# Side-chain changes in a minibinder against bacterial adenylate kinase

Target, bacterial adenylate kinase: MLNIVIFGAPGSGKGTQSERIVEKYGINHISTGDVLRAEIKNGTELGKTAKGYIDQGQLIPDELMIDILASVFDSFKDSKGVIFDGFPRTIAQAEALKKMLAERGQDVSVMLDLEVPEDELMVRLIKRGKDSGRADDNEETIKKRLHVYHSQTSPLIDWYKNEKKYQHINGLGTMDGIFADICEAVDKL

Starting minibinder: SRREESREQYEETFDVLARVNGAQALLFLDAIEAPRSPEEEYEFLELFGPFRRILARRLAREAAAQ

Modelled complex:
Amino acid sequence: MLNIVIFGAPGSGKGTQSERIVEKYGINHISTGDVLRAEIKNGTELGKTAKGYIDQGQLIPDELMIDILASVFDSFKDSKGVIFDGFPRTIAQAEALKKMLAERGQDVSVMLDLEVPEDELMVRLIKRGKDSGRADDNEETIKKRLHVYHSQTSPLIDWYKNEKKYQHINGLGTMDGIFADICEAVDKL
Amino acid sequence: SRREESREQYEETFDVLARVNGAQALLFLDAIEAPRSPEEEYEFLELFGPFRRILARRLAREAAAQ
Repeated sequence: MLNIVIFGAPGSGKGTQSERIVEKYGINHISTGDVLRAEIKNGTELGKTAKGYIDQGQLIPDELMIDILASVFDSFKDSKGVIFDGFPRTIAQAEALKKMLAERGQDVSVMLDLEVPEDELMVRLIKRGKDSGRADDNEETIKKRLHVYHSQTSPLIDWYKNEKKYQHINGLGTMDGIFADICEAVDKL
Repeated sequence: SRREESREQYEETFDVLARVNGAQALLFLDAIEAPRSPEEEYEFLELFGPFRRILARRLAREAAAQ
């Protein structure tokens, strides 16, 4: 089973690389944000519960999020593994993910950290804002989002290093070159 | 535009949410930023208006209880 956790800041190209990994290795994709939105839109029992928290201005509990991810994980028939995108974001969530996989006789194979320098991310995201007309893709907004992203992921990098599952990927260069580096790392597992 | 106004409303929600829980701020950002149609993005952003107001009231109550 090939189970990948992928980290990448906004603008890193994480989405594109995740799609290419899915295609190459035949694994399924769990995007935490997409899964949450789909559960709510489709009115599943877990989606109704999550919407109840949102409607009351309450945080979604980690237990509910892991239950949603587990439900989607279990829905994949004959899966070769999963790439997790957008989860975990805390050590408690990383421990819950490990427990959920261990209950199924599985584990995280690797955490891929797609790193792009902040100045390059700023260039990419400002350009995206100009191309899309998004008012929220300005320098101040981007800096806030990157600050939160790095604050949340920094402890997890250490956690995955201690688990001996950390793999740095240099996110500078062409998409093909970055994907080749990803494949080299995954093929060594 | 409505989409632009909804994005501005989410940015205010992101600021409030990030103070309370950075992981959930990123979760909702990921839910908005994933590739999807403008209609799907707008529908999800509309959830944040009431959420922001309710969360802001909760933060004010917690601050007053200190």

The structures and effects on binding below are a model's predictions, presumably sensible estimates, and none was measured.

## Helices 2 and 3 and the loop between them

Leu29Val, in the binder's helix 2, left predicted binding about the same. Leucine had rested against target Arg145, and the shorter valine still reached it, so the extra length appeared unnecessary. Elsewhere, salt bridges from binder Glu33 to target Arg134 and from binder Glu40 to target Lys41 disappeared at no evident cost. The starting design remained the running best.

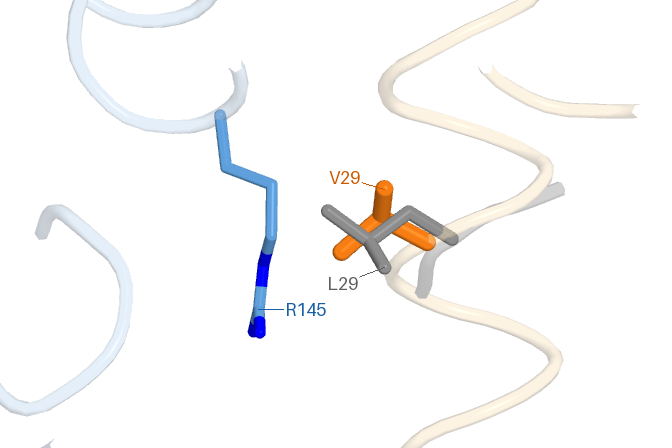
Leu29Val beside target Arg145, with the old side chain in gray, the new one in orange and the target in blue. These views use one predicted model apiece and draw its polar contacts as dashes; the description keeps to bonds found in a majority of the models.

Phe51Gln, in helix 3, was predicted to improve binding. The phenylalanine had lain against target Ile54, Gly57 and Gln58, where a helix runs into a loop. Glutamine stayed against Ile54 and Gly57 and hydrogen-bonded to the backbone of Gln58, while its own backbone bonded to that of target Ile54. Exposed main chain offers polar groups that an amide can satisfy and a phenyl ring cannot, which probably explains the gain. This mutant became the running best.

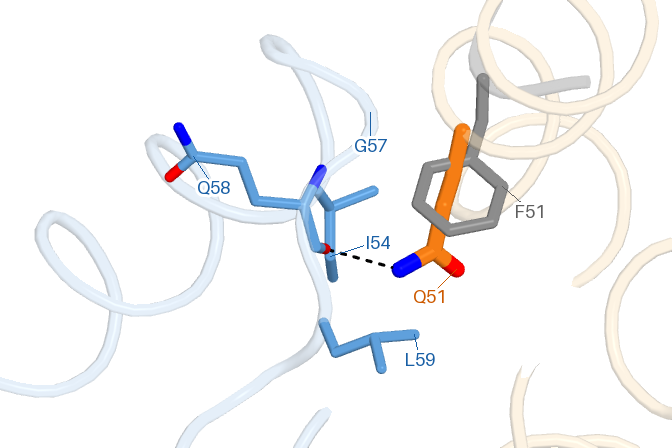
Phe51Gln with target Ile54, Gly57, Gln58 and Leu59.

With Ala23Thr + Leu55Gln, predicted binding was far weaker. Binder Ala23, in helix 2, had nestled against target Arg89 and Gln152, its backbone hydrogen-bonded to the latter, and binder Leu55, in helix 3, had covered target Gly57. The mutant could not be placed reliably on the target. A branched threonine may have crowded the alanine's site, or glutamine may have been a poor substitute for the nonpolar leucine, but the pair did not separate these possibilities. Both changes were dropped.

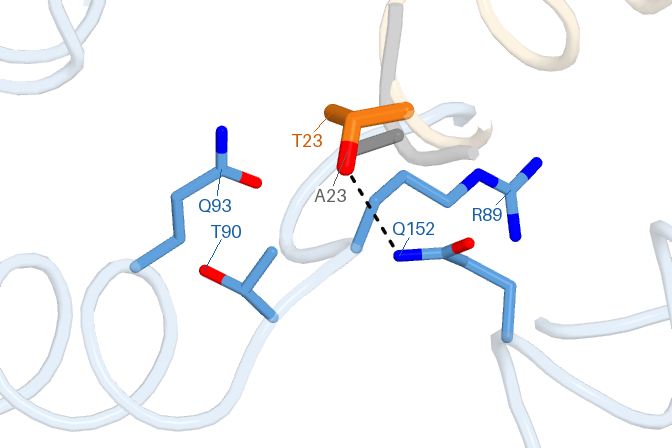
Ala23Thr with target Arg89, Thr90, Gln93 and Gln152.

Ala31Val, further along helix 2, was predicted to boost binding. Alanine had touched target Gly33, whereas valine reached target Leu36 and made a backbone hydrogen bond to target Arg37. The added methyl groups plausibly filled nonpolar space along this target helix. Farther away, binder Arg3 paired with target Asp137 and binder Glu33 with target Arg145, while binder Glu41 lost its salt bridge to target Arg134. Val31 was carried forward alongside Gln51.

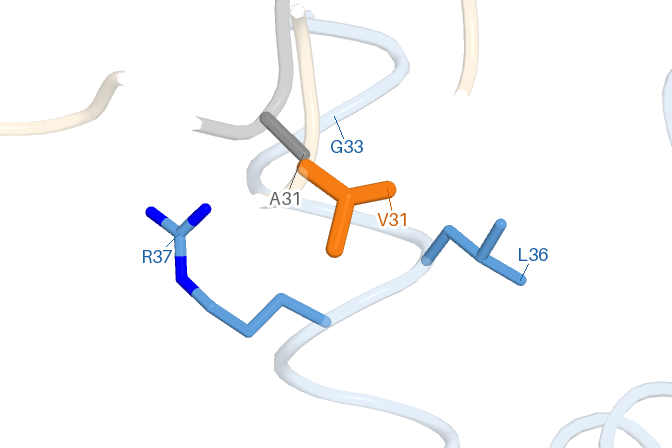
Ala31Val with target Gly33, Leu36 and Arg37.

Pro35Ala, in the loop after helix 2, made predicted binding stronger. Proline had no persistent contact with the target, and alanine only grazed target Arg37, so direct contact explained little. Removing the proline ring may have let the loop, and the helices on either side, settle differently. In keeping with that, binder Glu41 regained target Arg134 as binder Glu33 let go of target Arg145. Ala35 joined the running best.

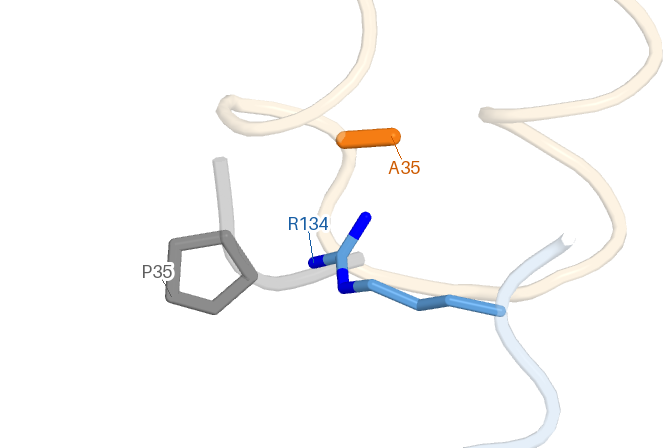
Pro35Ala near target Arg134, with the earlier binder superimposed on the new pose.

## Along helix 1

Glu8Arg made no appreciable difference to predicted binding. Neither side chain held a steady contact with the target, which is presumably why even a charge reversal went unnoticed. Binder Ala23 lost its contacts with target Gln152 without apparent penalty. The change was not kept.

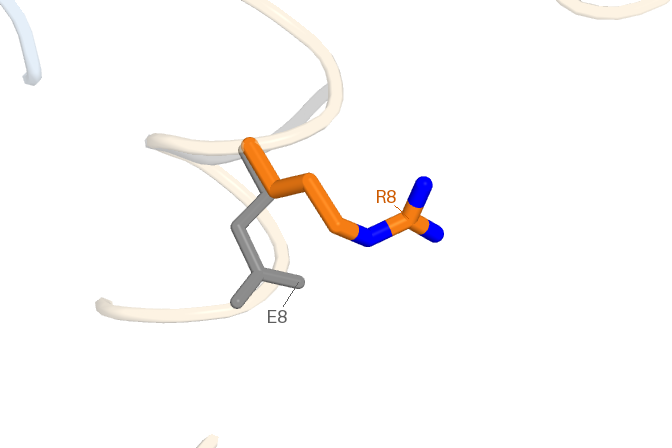
Glu8Arg, with no target residue near enough to be drawn.

Leu17Val was predicted to impair binding. Leucine had only brushed target Leu59, and valine lost even that. So light a contact hardly accounted for the result, especially as several contacts appeared elsewhere, although the bridge from binder Glu41 to target Arg134 broke. Valine is shorter and less comfortable in a helix, so it may have supported the binder's own fold less well. Leu17 stayed.

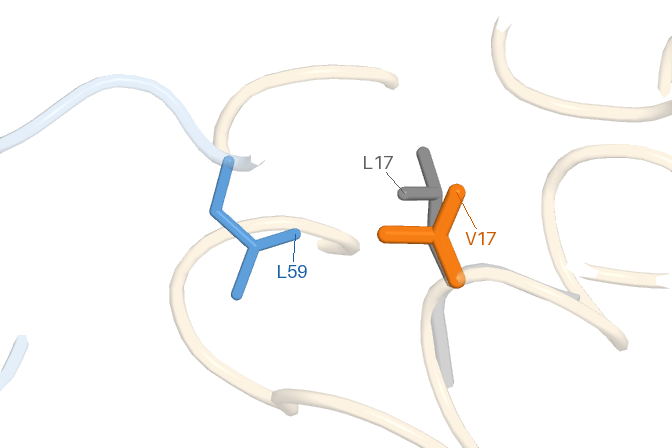
Leu17Val beside target Leu59.

After Glu11Ala, predicted binding was essentially unchanged. The glutamate had hydrogen-bonded to target Asn138 and Thr141, while alanine just skimmed Thr141. Surface hydrogen bonds compete with water and often yield little net benefit, and a new bond from binder Glu41 to the backbone of target Ala135 may also have offset the loss. The running best remained as it was.

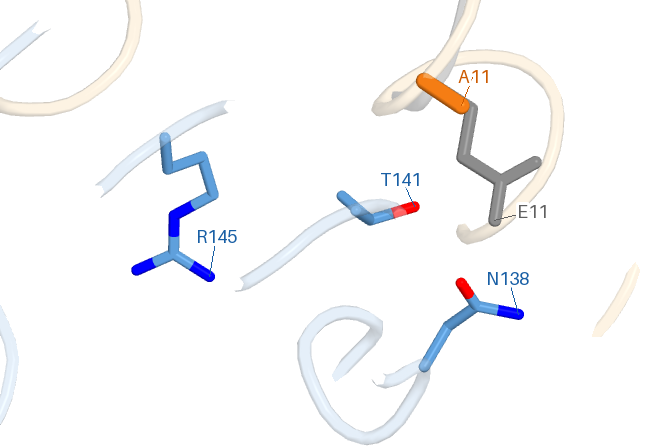
Glu11Ala with target Asn138, Thr141 and Arg145.

## The turn into helix 2

Gly22Leu, at the start of helix 2, neither strengthened nor weakened predicted binding noticeably. Glycine had scarcely reached target Val148 and Gln152, and leucine lay properly against both. Next door, however, binder Ala23 lost its contact with target Arg89 and its backbone hydrogen bond to target Gln152. The larger residue seemed to trade one set of contacts for another, and it was not adopted.

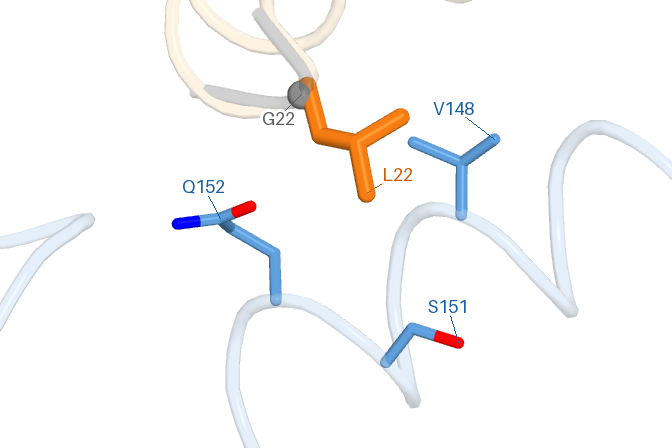
Gly22Leu with target Val148, Ser151 and Gln152.

Ala23Glu was predicted to diminish binding severely. Alanine had fitted against target Arg89 and Gln152, and with glutamate there was no trustworthy placement of the binder. An acid near an arginine can look attractive, but a salt bridge needs room and the proper geometry. The likeliest reading is that this site had space only for a small side chain, which would also fit the result of Ala23Thr + Leu55Gln. Ala23 was retained.

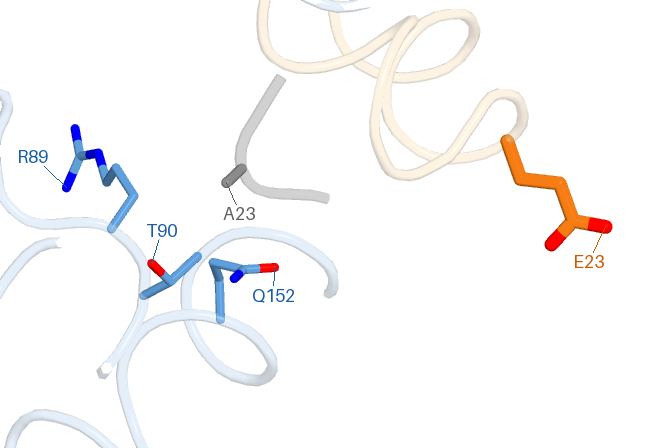
Ala23Glu superimposed on the earlier design's pose, with target Arg89, Thr90 and Gln152.

With Gly22Tyr, predicted binding stayed level with the running best. Tyrosine spread across target Val148, Ser151 and Gln152 and hydrogen-bonded to target His147, far more than glycine had managed, while binder Ala23 again lost its backbone bond to target Gln152. As with leucine, there appeared to be room for bulk but no reward for it, and glycine stayed.

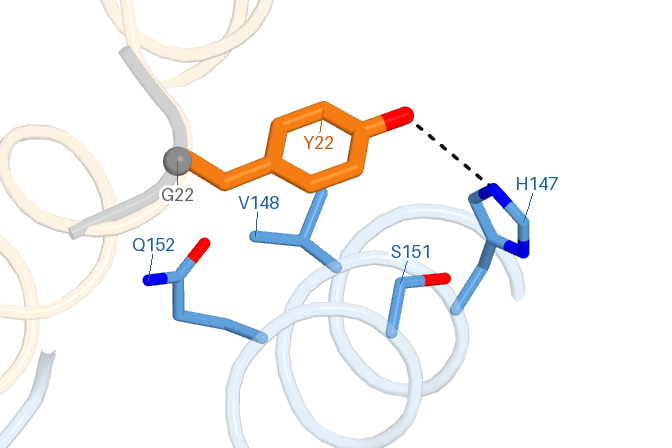
Gly22Tyr with target His147, Val148, Ser151 and Gln152.

Asn21Met, in the turn between helices 1 and 2, gave weaker predicted binding. Both residues leaned on target Leu59 and no other contact shifted, so the interface offered no explanation. Asparagine readily adopts turn conformations and can cap a helix, and methionine may have lacked some such role within the binder. The mutant was set aside.

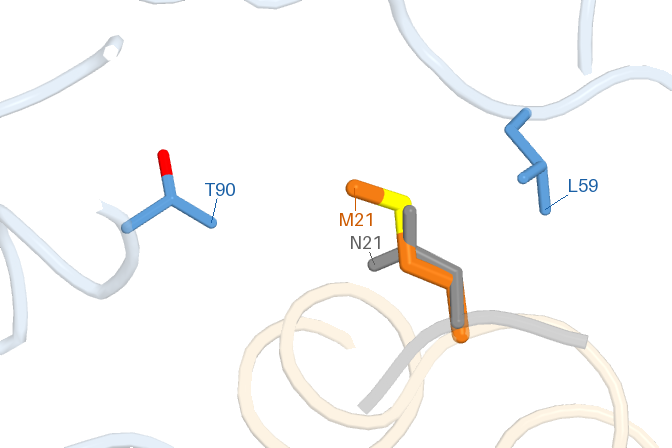
Asn21Met with target Leu59 and Thr90.

## Helices 3 and 1 around the target's Arg134 loop

Glu41Asp, in helix 3, was predicted to diminish binding. Aspartate preserved the salt bridge that glutamate had made with target Arg134, so no lost contact accounted for the decline. With one methylene fewer, it may have held that bridge only in a less favorable geometry, and it is also a poorer helix former. Glu41 remained.

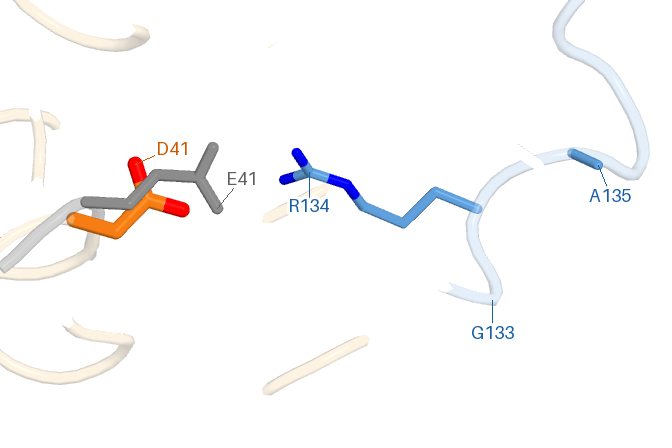
Glu41Asp with target Gly133, Arg134 and Ala135.

Glu41Met left predicted binding much as it was. Methionine gave up the salt bridge to target Arg134 and lightly touched target Ala135 and Asp136. Meanwhile binder Tyr10 met target Thr141, and binder Glu33 paired with target Arg145. Taken with the aspartate mutant, this suggested that a long, helix-friendly side chain mattered more here than negative charge. The running best kept its glutamate.

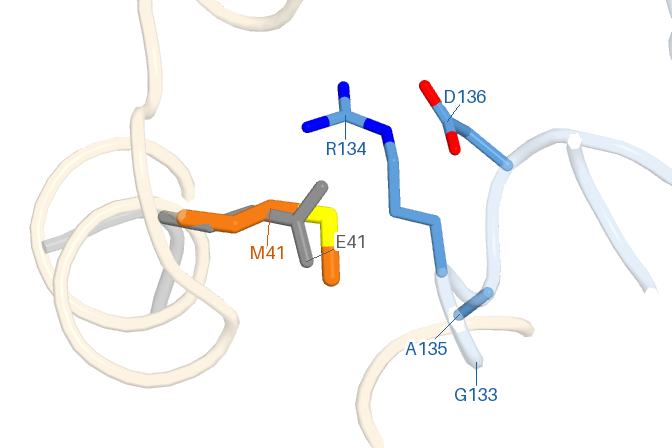
Glu41Met with target Gly133, Arg134, Ala135 and Asp136.

For Glu11Ala + Phe44Leu, predicted binding was stronger. In helix 1, alanine again exchanged hydrogen bonds to target Asn138 and Thr141 for a glancing touch on Thr141. In helix 3, leucine lay against target Arg37 just as phenylalanine had. Binder Glu41 settled against target Arg134 and bonded to the backbone of target Ala135, and binder Tyr10 reached target Thr141.

Because Glu11Ala alone had been neutral on the same running best, the gain pointed to Phe44Leu, by itself or in concert with the alanine. The smaller leucine perhaps let helix 3 seat more comfortably over the arginine. Both changes were carried forward.

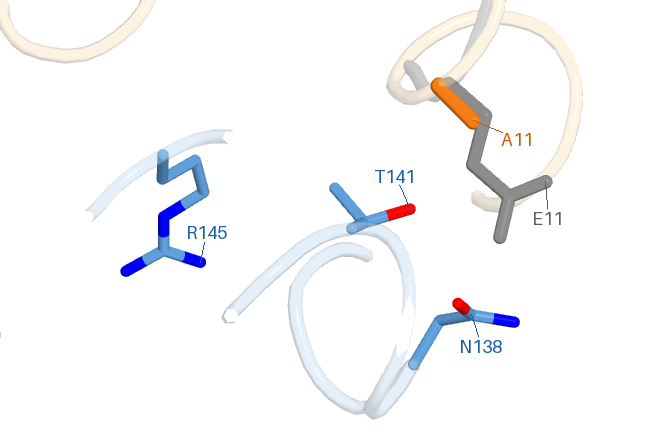
Glu11Ala in the double mutant, with target Asn138, Thr141 and Arg145.

Glu41Asp + Ile54Val, both in helix 3, was predicted to impair binding. Aspartate lost the hold that glutamate had on target Arg134 and Ala135, including the backbone hydrogen bond. Valine still met target Gly57 but no longer reached target Gln56. Helix 1 also loosened, with binder Arg3 leaving target Gly133 and Asp137, and binder Tyr10 leaving target Asp136. Glu41Asp had already been unfavorable alone and may have sufficed, so the valine's share remained unknown. Neither change was kept.

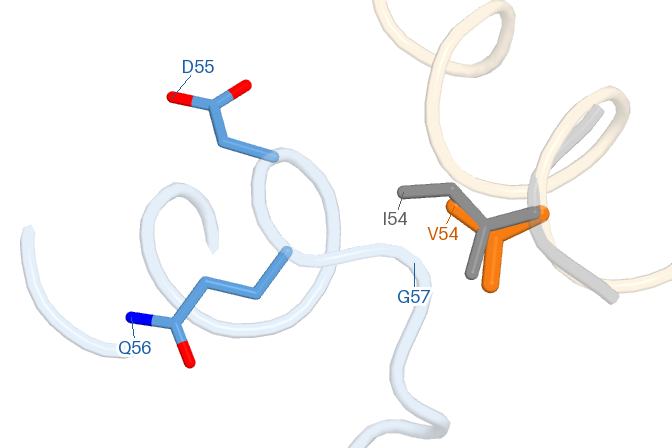
Ile54Val with target Asp55, Gln56 and Gly57.

## Helix 2 against the target's Val148 helix

Leu26Glu had little net effect on predicted binding. Leucine had sat among target Arg89, Val148, Tyr149 and Gln152. Glutamate kept all but Gln152 and added a salt bridge to Arg89, while binder Glu33 gained one to target Arg145. The glutamate's methylenes probably replaced part of the leucine's surface, with the new bridge roughly repaying the cost of taking a charge out of water. Leu26 stayed.

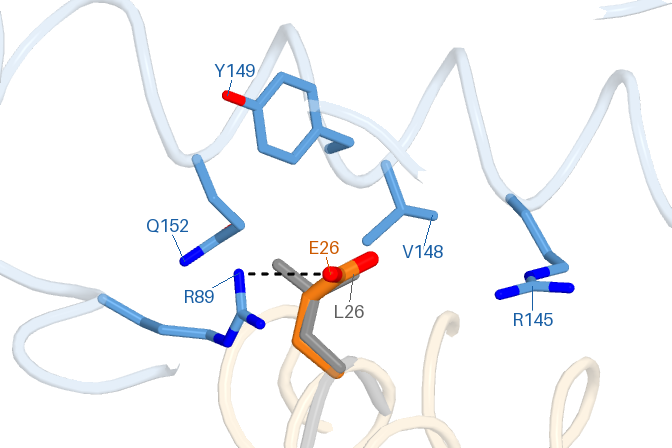
Leu26Glu with target Arg89, Arg145, Val148, Tyr149 and Gln152.

Gly22Pro made predicted binding far weaker. Where glycine had lightly touched target Val148 and Gln152, proline pressed on Gln152 alone. Distant contacts moved too: binder Val31 and Ala34 gained contacts with target Arg37, while binder Arg3 lost target Gly133 and Asp137 and binder Tyr10 lost target Ala135. Since leucine and tyrosine had been tolerated, size was an unlikely cause. More probably, proline's constrained backbone and missing amide hydrogen distorted the turn and displaced helix 1. The change was discarded.

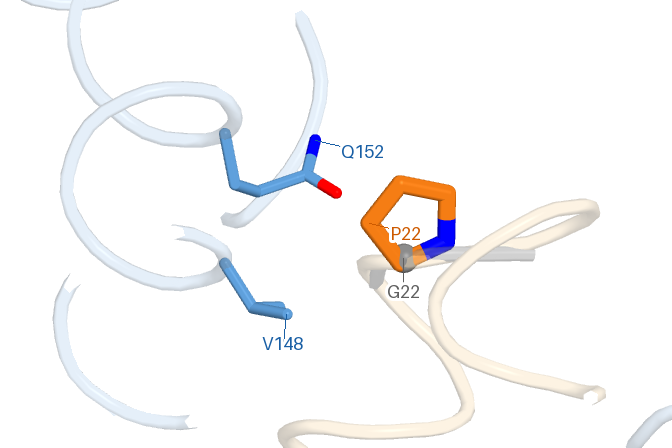
Gly22Pro with target Val148 and Gln152.

## The interface as a whole

The best design overall carried Glu11Ala + Ala31Val + Pro35Ala + Phe44Leu + Phe51Gln. Its predicted binding was far stronger than that of the start, and its interface was modelled with confidence.

Its sequence: SRREESREQYAETFDVLARVNGAQALLFLDVIEAARSPEEEYELLELFGPQRRILARRLAREAAAQ

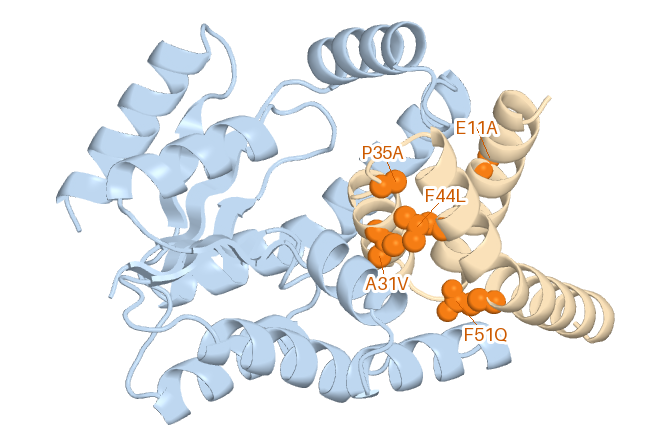
The whole final complex, with the target in pale blue, the binder in pale orange and the side chains that differ from the start as orange spheres.

Against this target, the predictions favor a closely fitted, largely nonpolar face on helix 2. That means a small alanine at binder position 23, Leu27 against target Leu36 and Met65, and valine at 31 against target Gly33 and Leu36. Position 26 can hold leucine or glutamate against target Arg89, Val148 and Tyr149, and position 29 leucine or valine. Polar contacts border this face, from binder Gln24 to the backbone of target Ile60 and from binder Asp30 to target Arg89, although positions 24, 27 and 30 were never varied.

On helix 3, the predictions favor glutamine at 51 to meet the backbone of target Gln58, probably leucine at 44 over target Arg37, and a long side chain such as glutamate or methionine at 41. Alanine is preferred to proline at 35 in the preceding loop. On helix 1, the modelled interface uses binder Arg3 and Arg7 against target Asp137, binder Tyr10 and Phe14 around target Arg145, and binder Asp15 against target Lys144, none of which was tested by a change.

The predictions argue most strongly against glutamate, and probably other larger residues, at binder position 23, and against proline at 22. They also disfavor aspartate at 41, valine for Leu17 and methionine for Asn21. Extra bulk at 22 and a charge reversal at 8 bring no predicted benefit. In general, they appear to favor side chains that fit the available space and suit the binder's own backbone over those that merely add contacts.